# Side-chain swaps in a nanobody against a head decoration protein

The target was a head decoration protein from Hyphomicrobiales, possibly a single domain of it: MTTQTMGARDEEFILAELDGALSRSNATLKLGENLAAGTVLEDDGAGKLIACSGDLNTAGDELVTPVAGILCRTTDATDADTDVAILDATSAVKDDLVVYPTESTAGGEKVAVVASLLALGIKVR

The starting binder was a nanobody, numbered here sequentially along its chain: QVQLQESGGGLVQAGGSLRLSCAASGSISDNGYITWYRQAPGKQREWVATMFSSDYILYASSVEGRFTLSRDNAKNTVYLQMNSLKPEDTAVYYCNLKQGYDDYWGQGTQVTVSS

Folding the sequences together gives this model.
């Protein structure tokens, strides 16, 4: 009998991180978000997190809003602001298990996301 | 301060190949990454490819499968191997190094692909 696993498991995208949860922070996932583990997040401008938009600046080489971190666990905040853990410091993650705002490379959006993760100390492998 | 020098451009017939070089005057750090852009006359600058590491390279869909980035750490040089060149690849090619808060650009090298 074959069992089919639905979606990526919590924290499966994490290859390495500092001991004692030093690579993580507590944050608030904004009301209305329903996101899988590995989703790249940005700050909404008011201290709550939403899925990263991937929007680029006018020059096309940086995100308008930098990455705030990666969601550690699948979280449904549809009905309320919800406390979450995010990966936001020295770590390494699996490219295939990170949930990007887009996989398109036509405009360089994924590159900007990966570069923003690198600025936090998160290496994509 | 790092200075970047592109070389290897020139005139080539369609279907041909060129190898561009981007030589850095200093070490490229582990957190540094190299991007190639190109700009044809009258057009906006276009992203071509980015090397975050030797094992993590992203290519624009228009060049994927035809262009290959590689790196020689001993020479602090990144290469863009361009195969199966098309007239649409005609542009000035620029390399960019981002390293911490620093943003370095070369002066560009002309690539012209004749039909």
């Amino acid at each position: 009998m074959t069992t089919q696993t639905m979606g990526a498991r919590d924290e499966e995208f994490i290859l390495a991180e500092l001991d004692g949860a030093l690579s993580r922070s507590n944050a608030t996932l904004k009301l209305g978000e329903n996101l899988a583990a590995g989703t790249v997040l940005e700050d909404d401008g008011a201290g709550k997190l939403i899925a990263c938009s991937g929007d680029l600046n006018t020059a096309g080489d940086e995100l308008v809003t930098p990455v705030a971190g990666i969601l550690c666990r699948t979280t449904d905040a549809t009905d309320a602001d919800t406390d979450v853990a995010i990966l936001d410091a020295t770590s390494a993650v699996k490219d295939d298990l990170v949930v990007y705002p887009t996989e398109s490379t036509a405009g360089g959006e994924k590159v900007a996301v990966v570069a923003s993760l690198l600025a936090l100390g998160i290496k994509v492998r | 301060q790092v200075q970047l020098q592109e070389s290897g451009g020139g005139l080539v017939q369609a279907g041909g190949s060129l190898r561009l070089s981007c030589a850095a005057s200093g070490s490229i750090s582990d957190n540094g990454y190299i991007t190639w852009y190109r700009q044809a006359p009258g057009k906006q600058r276009e992203w071509v490819a980015t090397m975050f590491s030797s094992d993590y390279i992203l290519y624009a869909s228009s060049v994927e499968g035809r262009f290959t980035l590689s790196r020689d750490n001993a020479k602090n040089t990144v290469y863009l191997q361009m195969n199966s060149l098309k007239p649409e690849d005609t542009a000035v090619y620029y390399c960019n190094l981002k390293q911490g808060y620093d943003d370095y650009w070369g002066q560009g090298t002309q690539v012209t692909v004749s039909s």

The target site centred on a hydrophobic helical surface formed by Val111, Val114, Ala115 and Leu118. Around it lay Asp95, a strand containing Val124, and loops carrying Asp61 and Thr105. All structures, and all gains, losses and ties in binding, were computed rather than measured.

## Round 1: L58D

The binder's Leu58, in CDR2, lay against the target's Lys110 and Val111. With L58D, predicted binding weakened sharply relative to the starting design, the current lead. No reliable pose emerged, perhaps because this interface could not spare leucine's hydrophobic contact.

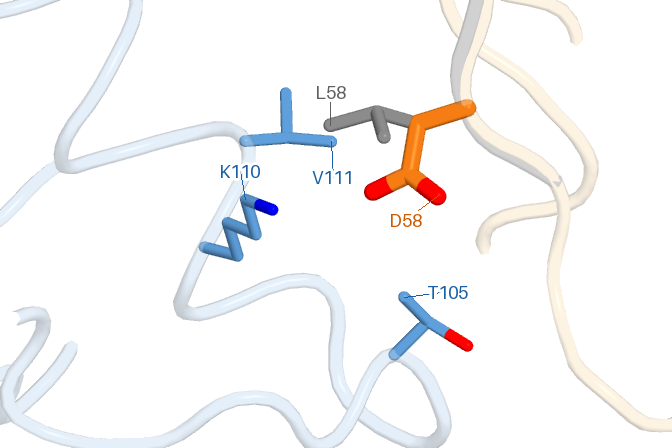
L58D overlaid on the earlier pose near Thr105, Lys110 and Val111, with the old side chain gray, the new one orange and target residues blue. Each close-up shows one of several predicted models, with close polar atoms joined by dashes; the text goes by what most predictions agree on, which may be fewer bonds.

## Round 2: S54W + L58D

The same swap was paired with tryptophan at the binder's Ser54, a CDR2 residue without a steady target contact. The pair was predicted to make binding much worse. The complex remained uncertain, and since L58D alone had done likewise, little could be learned about tryptophan.

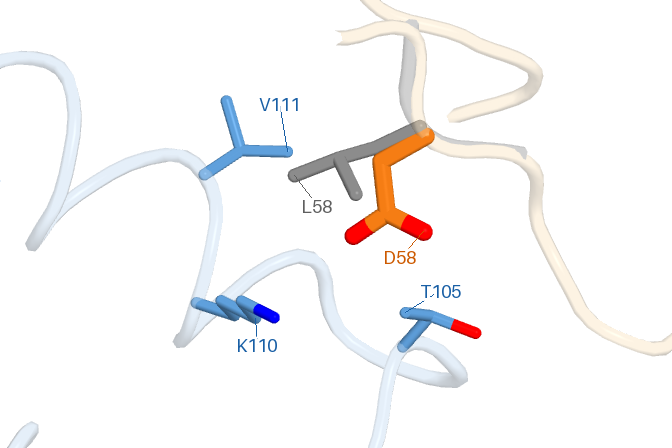
L58D overlaid on the earlier pose beside the target's Thr105, Lys110 and Val111.

## Round 3: T50R

The binder's Thr50, in CDR2, touched the target's Val111. Under T50R, computed affinity fell steeply. No dependable pose was found, plausibly because a long, charged side chain could not fit where threonine had met a nonpolar surface.

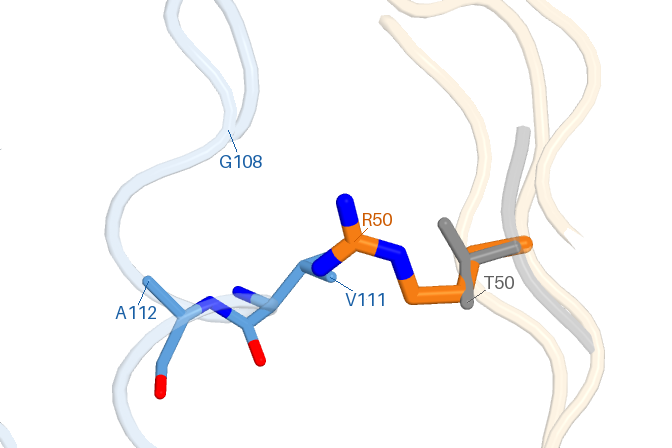
T50R overlaid on the earlier pose near the target's Gly108, Val111 and Ala112.

## Round 4: I57K + L58D

Here the binder's Ile57, a CDR2 residue with no stable contact, changed along with Leu58, the partner of the target's Lys110 and Val111. The variant was expected to bind far less tightly than the current lead. Its placement was uncertain, so lysine had apparently not offset L58D in this background.

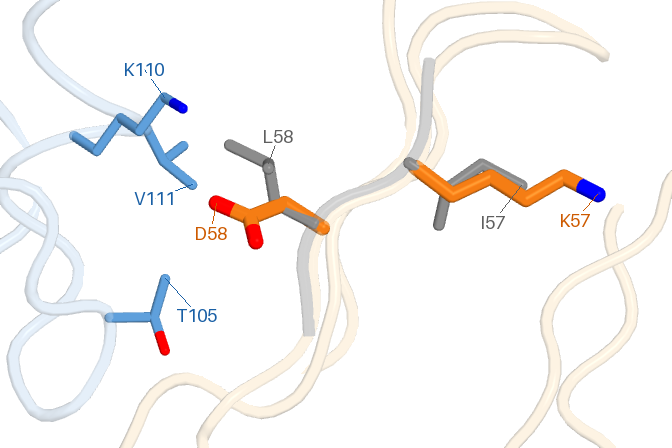
I57K + L58D overlaid on the earlier pose by the target's Thr105, Lys110 and Val111.

## Round 5: T50K

Lysine next replaced the binder's Thr50 opposite the target's Val111. Predicted binding was greatly weakened. As with arginine, the complex was unresolved, again suggesting little room for length or charge.

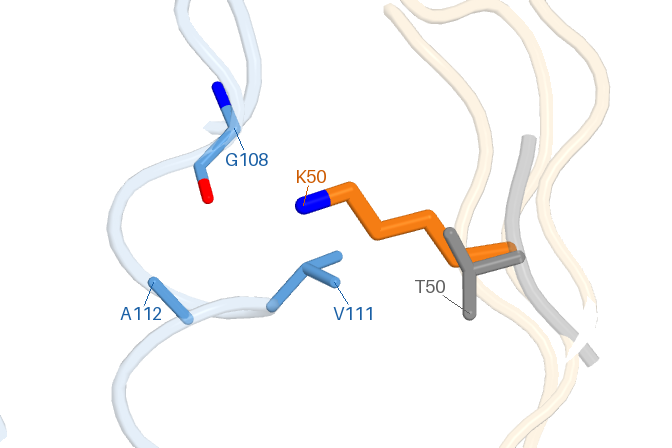
T50K overlaid on the earlier pose near the target's Gly108, Val111 and Ala112.

## Round 6: K98R

The binder's Lys98, in CDR3, formed a salt bridge with the target's Asp61. K98R made the modelled binding worse, though less severely than the preceding swaps. Without a trustworthy pose the cause was unclear, but keeping the positive charge was evidently not enough.

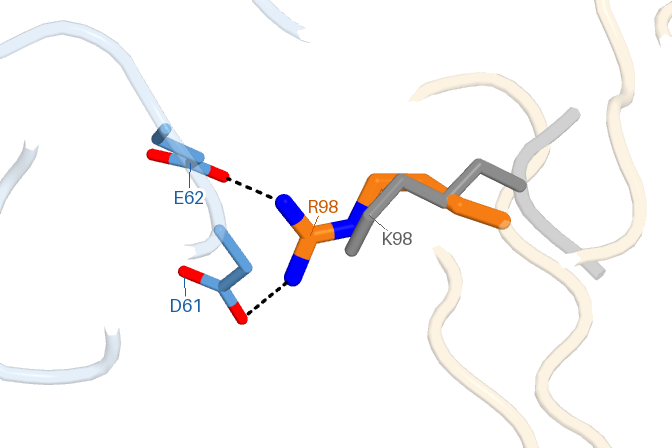
K98R beside the target's Asp61 and Glu62.

## Round 7: Y33K

The binder's Tyr33, in CDR1, rested on the target's Ala115 and Leu118. Under Y33K, predicted affinity dropped markedly. No convincing pose remained, probably because a flexible, charged chain covered these nonpolar residues poorly.

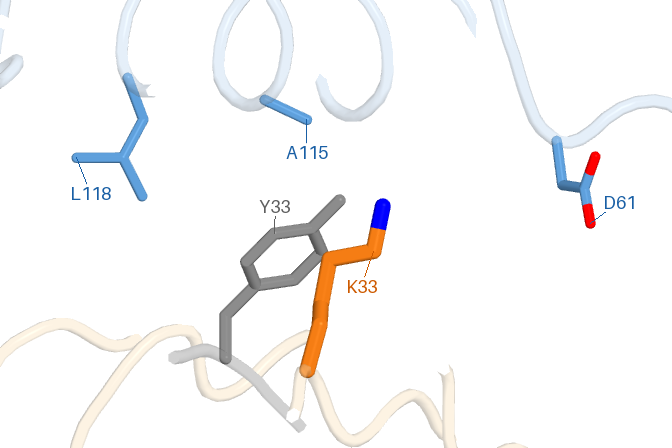
Y33K with the target's Asp61, Ala115 and Leu118.

## Round 8: Y33I

Isoleucine offered a nonpolar replacement for the binder's Tyr33 over the target's Ala115 and Leu118. The variant was expected to bind much less tightly than the current lead. It too lacked a reliable pose, implying that tyrosine's shape or hydroxyl mattered beyond hydrophobicity.

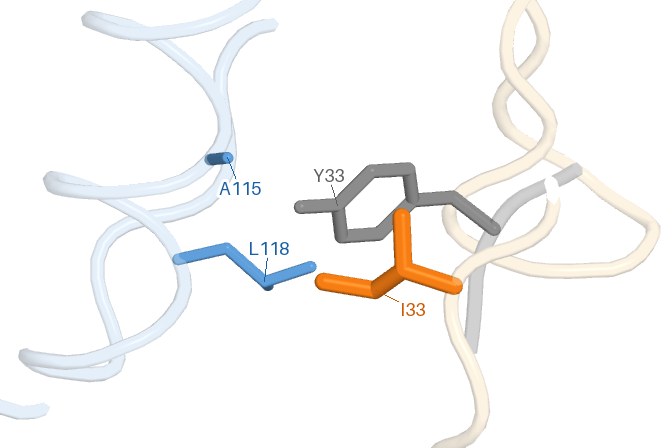
Y33I facing the target's Ala115 and Leu118.

## Round 9: F52G

The binder's Phe52, in CDR2, covered the target's Val111, Val114 and Ala115. With F52G, computed binding weakened substantially. The binder could not be placed with confidence, presumably because glycine left the central patch uncovered and loosened the loop.

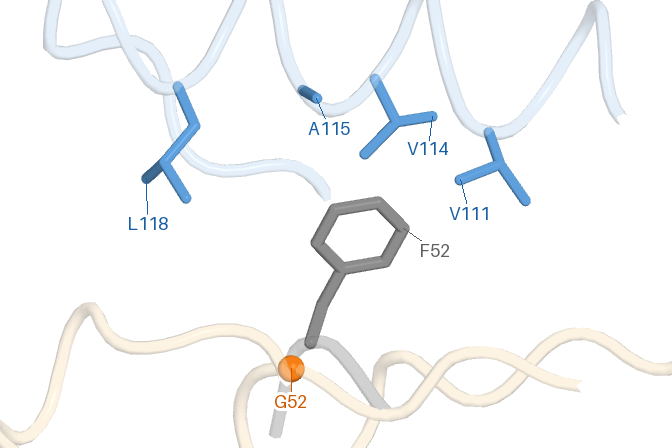
F52G overlaid on the earlier pose over the target's Val111, Val114, Ala115 and Leu118.

## Round 10: F52M + K98N

These swaps replaced the binder's ring on the central helix and its salt bridge to the target's Asp61. Together they made about no difference to predicted binding, and the current lead was retained.

The pose shifted. Met52 met the target's Val114 and Val124, while Asn98 only grazed Ala115 and Leu118. The binder's Tyr33 reached Val114 and hydrogen-bonded to the Val124 backbone, and its Gln44 bonded to the backbone of the target's Asn57. Meanwhile, the binder's Arg45 lost its backbone bond to Ala59, and its Tyr56 left Val114 and Val124. Gains and losses seemed to balance.

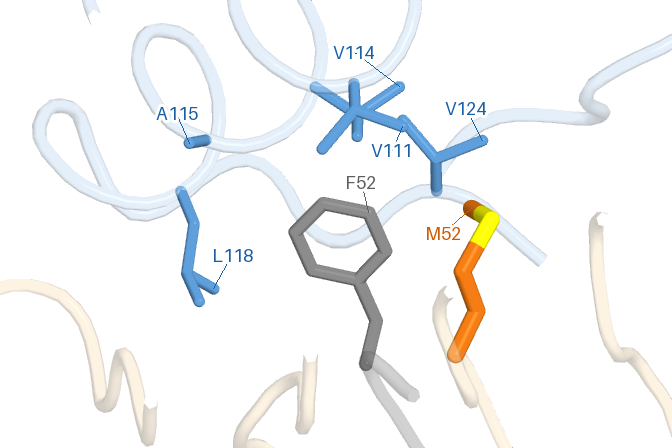
F52M among the target's Val111, Val114, Ala115, Leu118 and Val124.

## Round 11: L58W

Tryptophan enlarged the binder's Leu58 where it met the target's Lys110 and Val111. Under this swap, modelled affinity fell a long way. No secure pose resulted, possibly because the indole was too bulky.

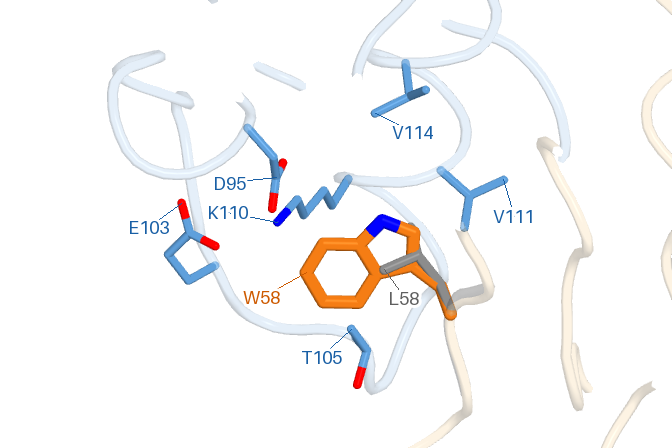
L58W overlaid on the earlier pose among the target's Asp95, Glu103, Thr105, Lys110, Val111 and Val114.

## Round 12: L58G

Glycine removed the same binder side chain from the target's Lys110 and Val111. The variant was expected to bind far less tightly than the current lead. Its pose was also uncertain, suggesting that position 58 needed some side chain against Val111.

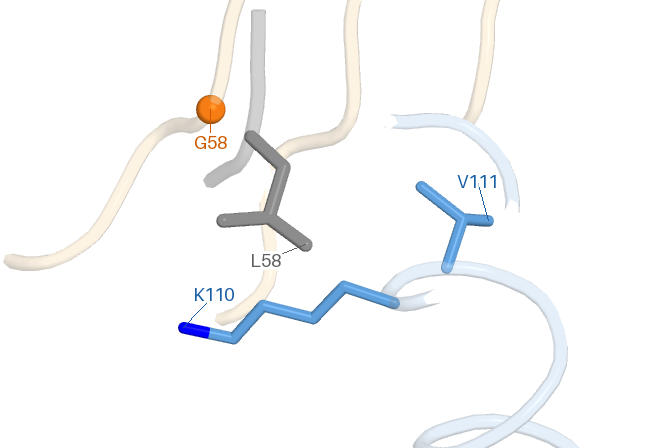
L58G next to the target's Lys110 and Val111.

## Round 13: S54W

The binder's Ser54, which had no steady partner, was now swapped alone. Predicted binding improved greatly, and S54W became the current lead.

Trp54 lay against the target's Leu118, Lys123, Val124 and Arg125 and hydrogen-bonded to the Val124 backbone. The binder's Phe52 exchanged Val111 for Leu118, and its Tyr56 gained Arg125. The large indole probably helped by bridging helix and strand, covering surface that serine could not reach.

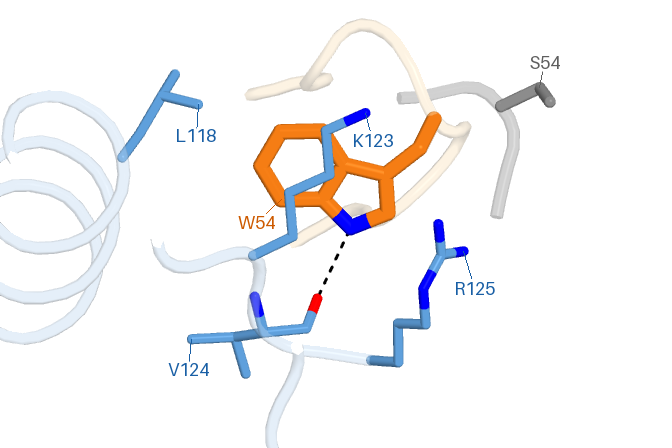
S54W, with the old binder overlaid on the new pose, beside the target's Leu118, Lys123, Val124 and Arg125.

## Round 14: Y33S + F52I

In the Trp54 lead, the binder's Tyr33 touched the target's Ala115, and its Phe52 touched Val114, Ala115 and Leu118. Replacing both was predicted to make binding much worse. No credible pose was obtained. Losing two rings probably stripped the helix of cover, although their shares could not be separated.

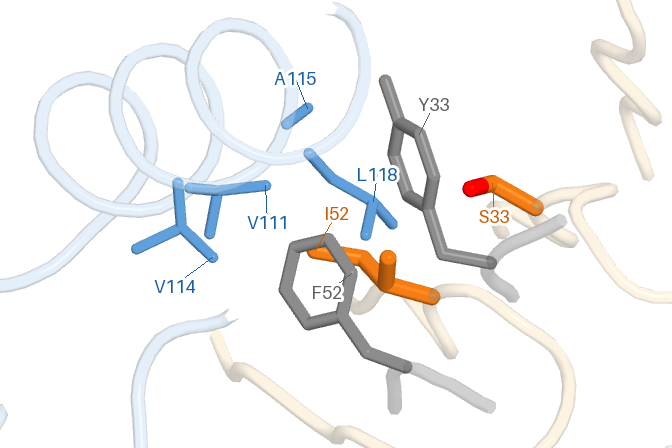
Y33S + F52I opposite the target's Val111, Val114, Ala115 and Leu118.

## Round 15: Y56F

The binder's Tyr56, in CDR2, hydrogen-bonded to the target's Asp95 and lay against it, Val114, Val124 and Arg125. Under Y56F, computed affinity declined steeply.

Phenylalanine kept the packing except at Arg125, but lost the hydrogen bond. The binder's Phe52 regained Val111, while its Trp54 lost Leu118 and Lys123 and its framework Trp47 lost Thr105. The hydroxyl therefore seemed to anchor the loop and position its neighbours.

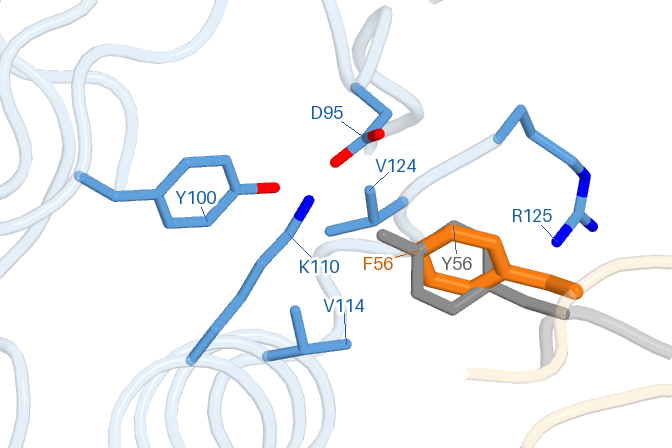
Y56F among the target's Asp95, Tyr100, Lys110, Val114, Val124 and Arg125.

## Round 16: T50P + D103E

The binder's Thr50 touched the target's Val111, and its CDR3 Asp103 sat near the like-charged Asp61. The double variant was expected to bind much less tightly than the current lead.

Pro50 still touched Val111, and Glu103 remained near Asp61. The binder's Lys98 gained a bond to the Asp61 backbone, but its Trp47 and Ser61 both lost the target's Thr105. Proline may have strained the backbone, though neither swap was isolated.

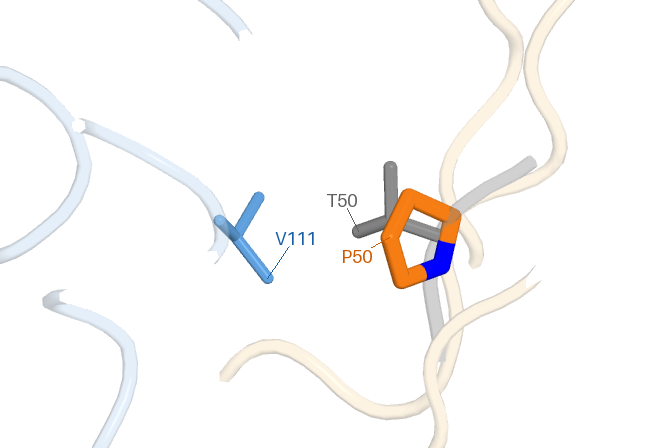
T50P against the target's Val111.

## Round 17: I57K + L58D

This pair was now applied to the Trp54 lead, where the binder's Ile57 had no steady partner and its Leu58 touched the target's Lys110 and Val111. Predicted binding improved, and the variant became the current lead.

Lys57 made no stable contact. Asp58 kept Val111 but approached the target's like-charged Glu103. The binder's Trp47 and Ser61 lost Thr105, and its Tyr56 lost Arg125. These contacts did not explain the gain. Rounds 2 and 4 suggested that Asp58 was tolerated only with both Trp54 and Lys57 present.

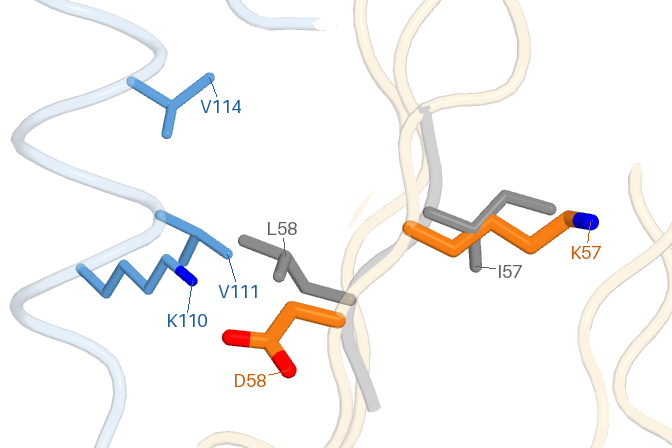
I57K + L58D near the target's Lys110, Val111 and Val114.

## Round 18: Y33W + Y56F

In the new lead, the binder's Tyr33 touched the target's Ala115, while its Tyr56 bonded to Asp95 and covered Val114 and Val124. The two swaps made modelled binding far worse, and no reliable pose emerged. Y56F had already been costly alone, so the effect of Trp33 remained unknown.

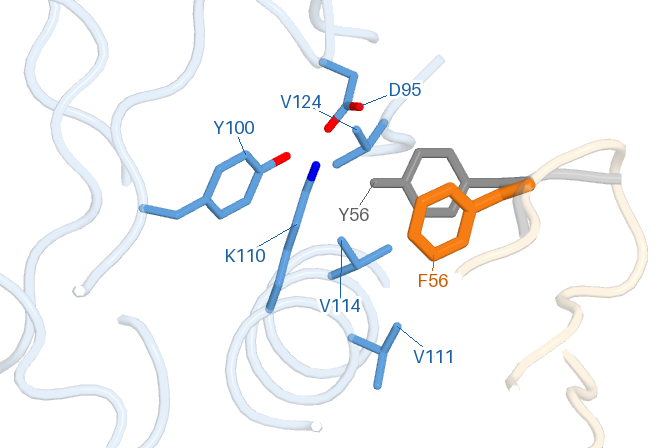
Y56F overlaid on the earlier pose among the target's Asp95, Tyr100, Lys110, Val111, Val114 and Val124.

## Round 19: Y56I

Isoleucine replaced the binder's Tyr56 at its contacts with the target's Asp95, Val114 and Val124. Under Y56I, predicted affinity fell heavily.

Ile56 touched only Asp95, with no hydrogen bond. The binder's Phe52 shifted from Leu118 to Val111, its Trp54 lost Lys123, and its Lys98 no longer packed against Asp61. As with phenylalanine, removing the hydroxyl appeared to unsettle the loop, and here the ring's coverage was also lost.

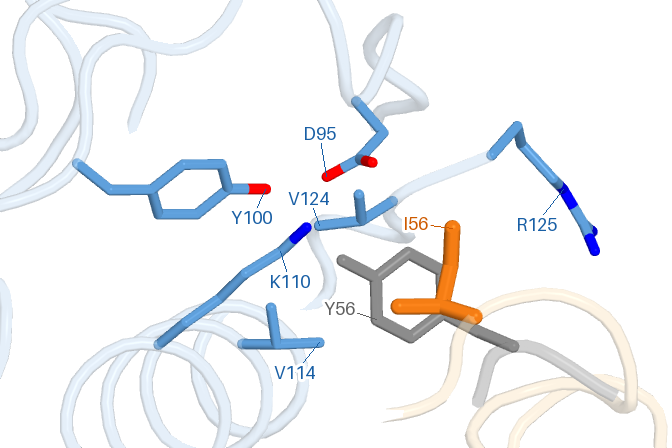
Y56I among the target's Asp95, Tyr100, Lys110, Val114, Val124 and Arg125.

## The resulting design: S54W + I57K + L58D

The best design came from round 17, had a confidently modelled interface, and was predicted to bind far better than the start: QVQLQESGGGLVQAGGSLRLSCAASGSISDNGYITWYRQAPGKQREWVATMFSWDYKDYASSVEGRFTLSRDNAKNTVYLQMNSLKPEDTAVYYCNLKQGYDDYWGQGTQVTVSS

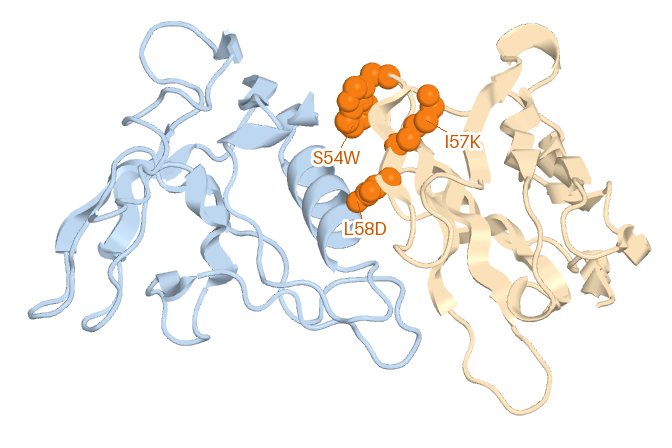
The whole final complex, with the target pale blue, the binder pale orange and side chains differing from the start as orange spheres.

## What the target wants from a binder

The predictions favored aromatic cover of the helix and adjoining strand. This meant binder Tyr33 on the target's Ala115, Phe52 across Val114, Ala115 and Leu118, and Trp54 reaching Lys123 and the Val124 backbone. Position 56 called for tyrosine, with its ring on Val114 and Val124 and its hydroxyl on Asp95.

Against the target's Val111, the models preferred compact Thr50 beside the binder's Trp47, with leucine at position 58 or, given Trp54 and Lys57, aspartate. At the edge, the binder's Lys98 formed salt bridges with Asp61 and Glu62, although a shifted pose with Met52 and Asn98 had managed without that charge.

The predictions argued against long cations at binder position 50, glycine at 52 or 58, tryptophan at 58, lysine or isoleucine at 33, arginine at 98, and loss of the Tyr56 hydroxyl. They also favored retesting swaps once their surroundings had changed, since the same pair lowered computed binding in one background and raised it in another.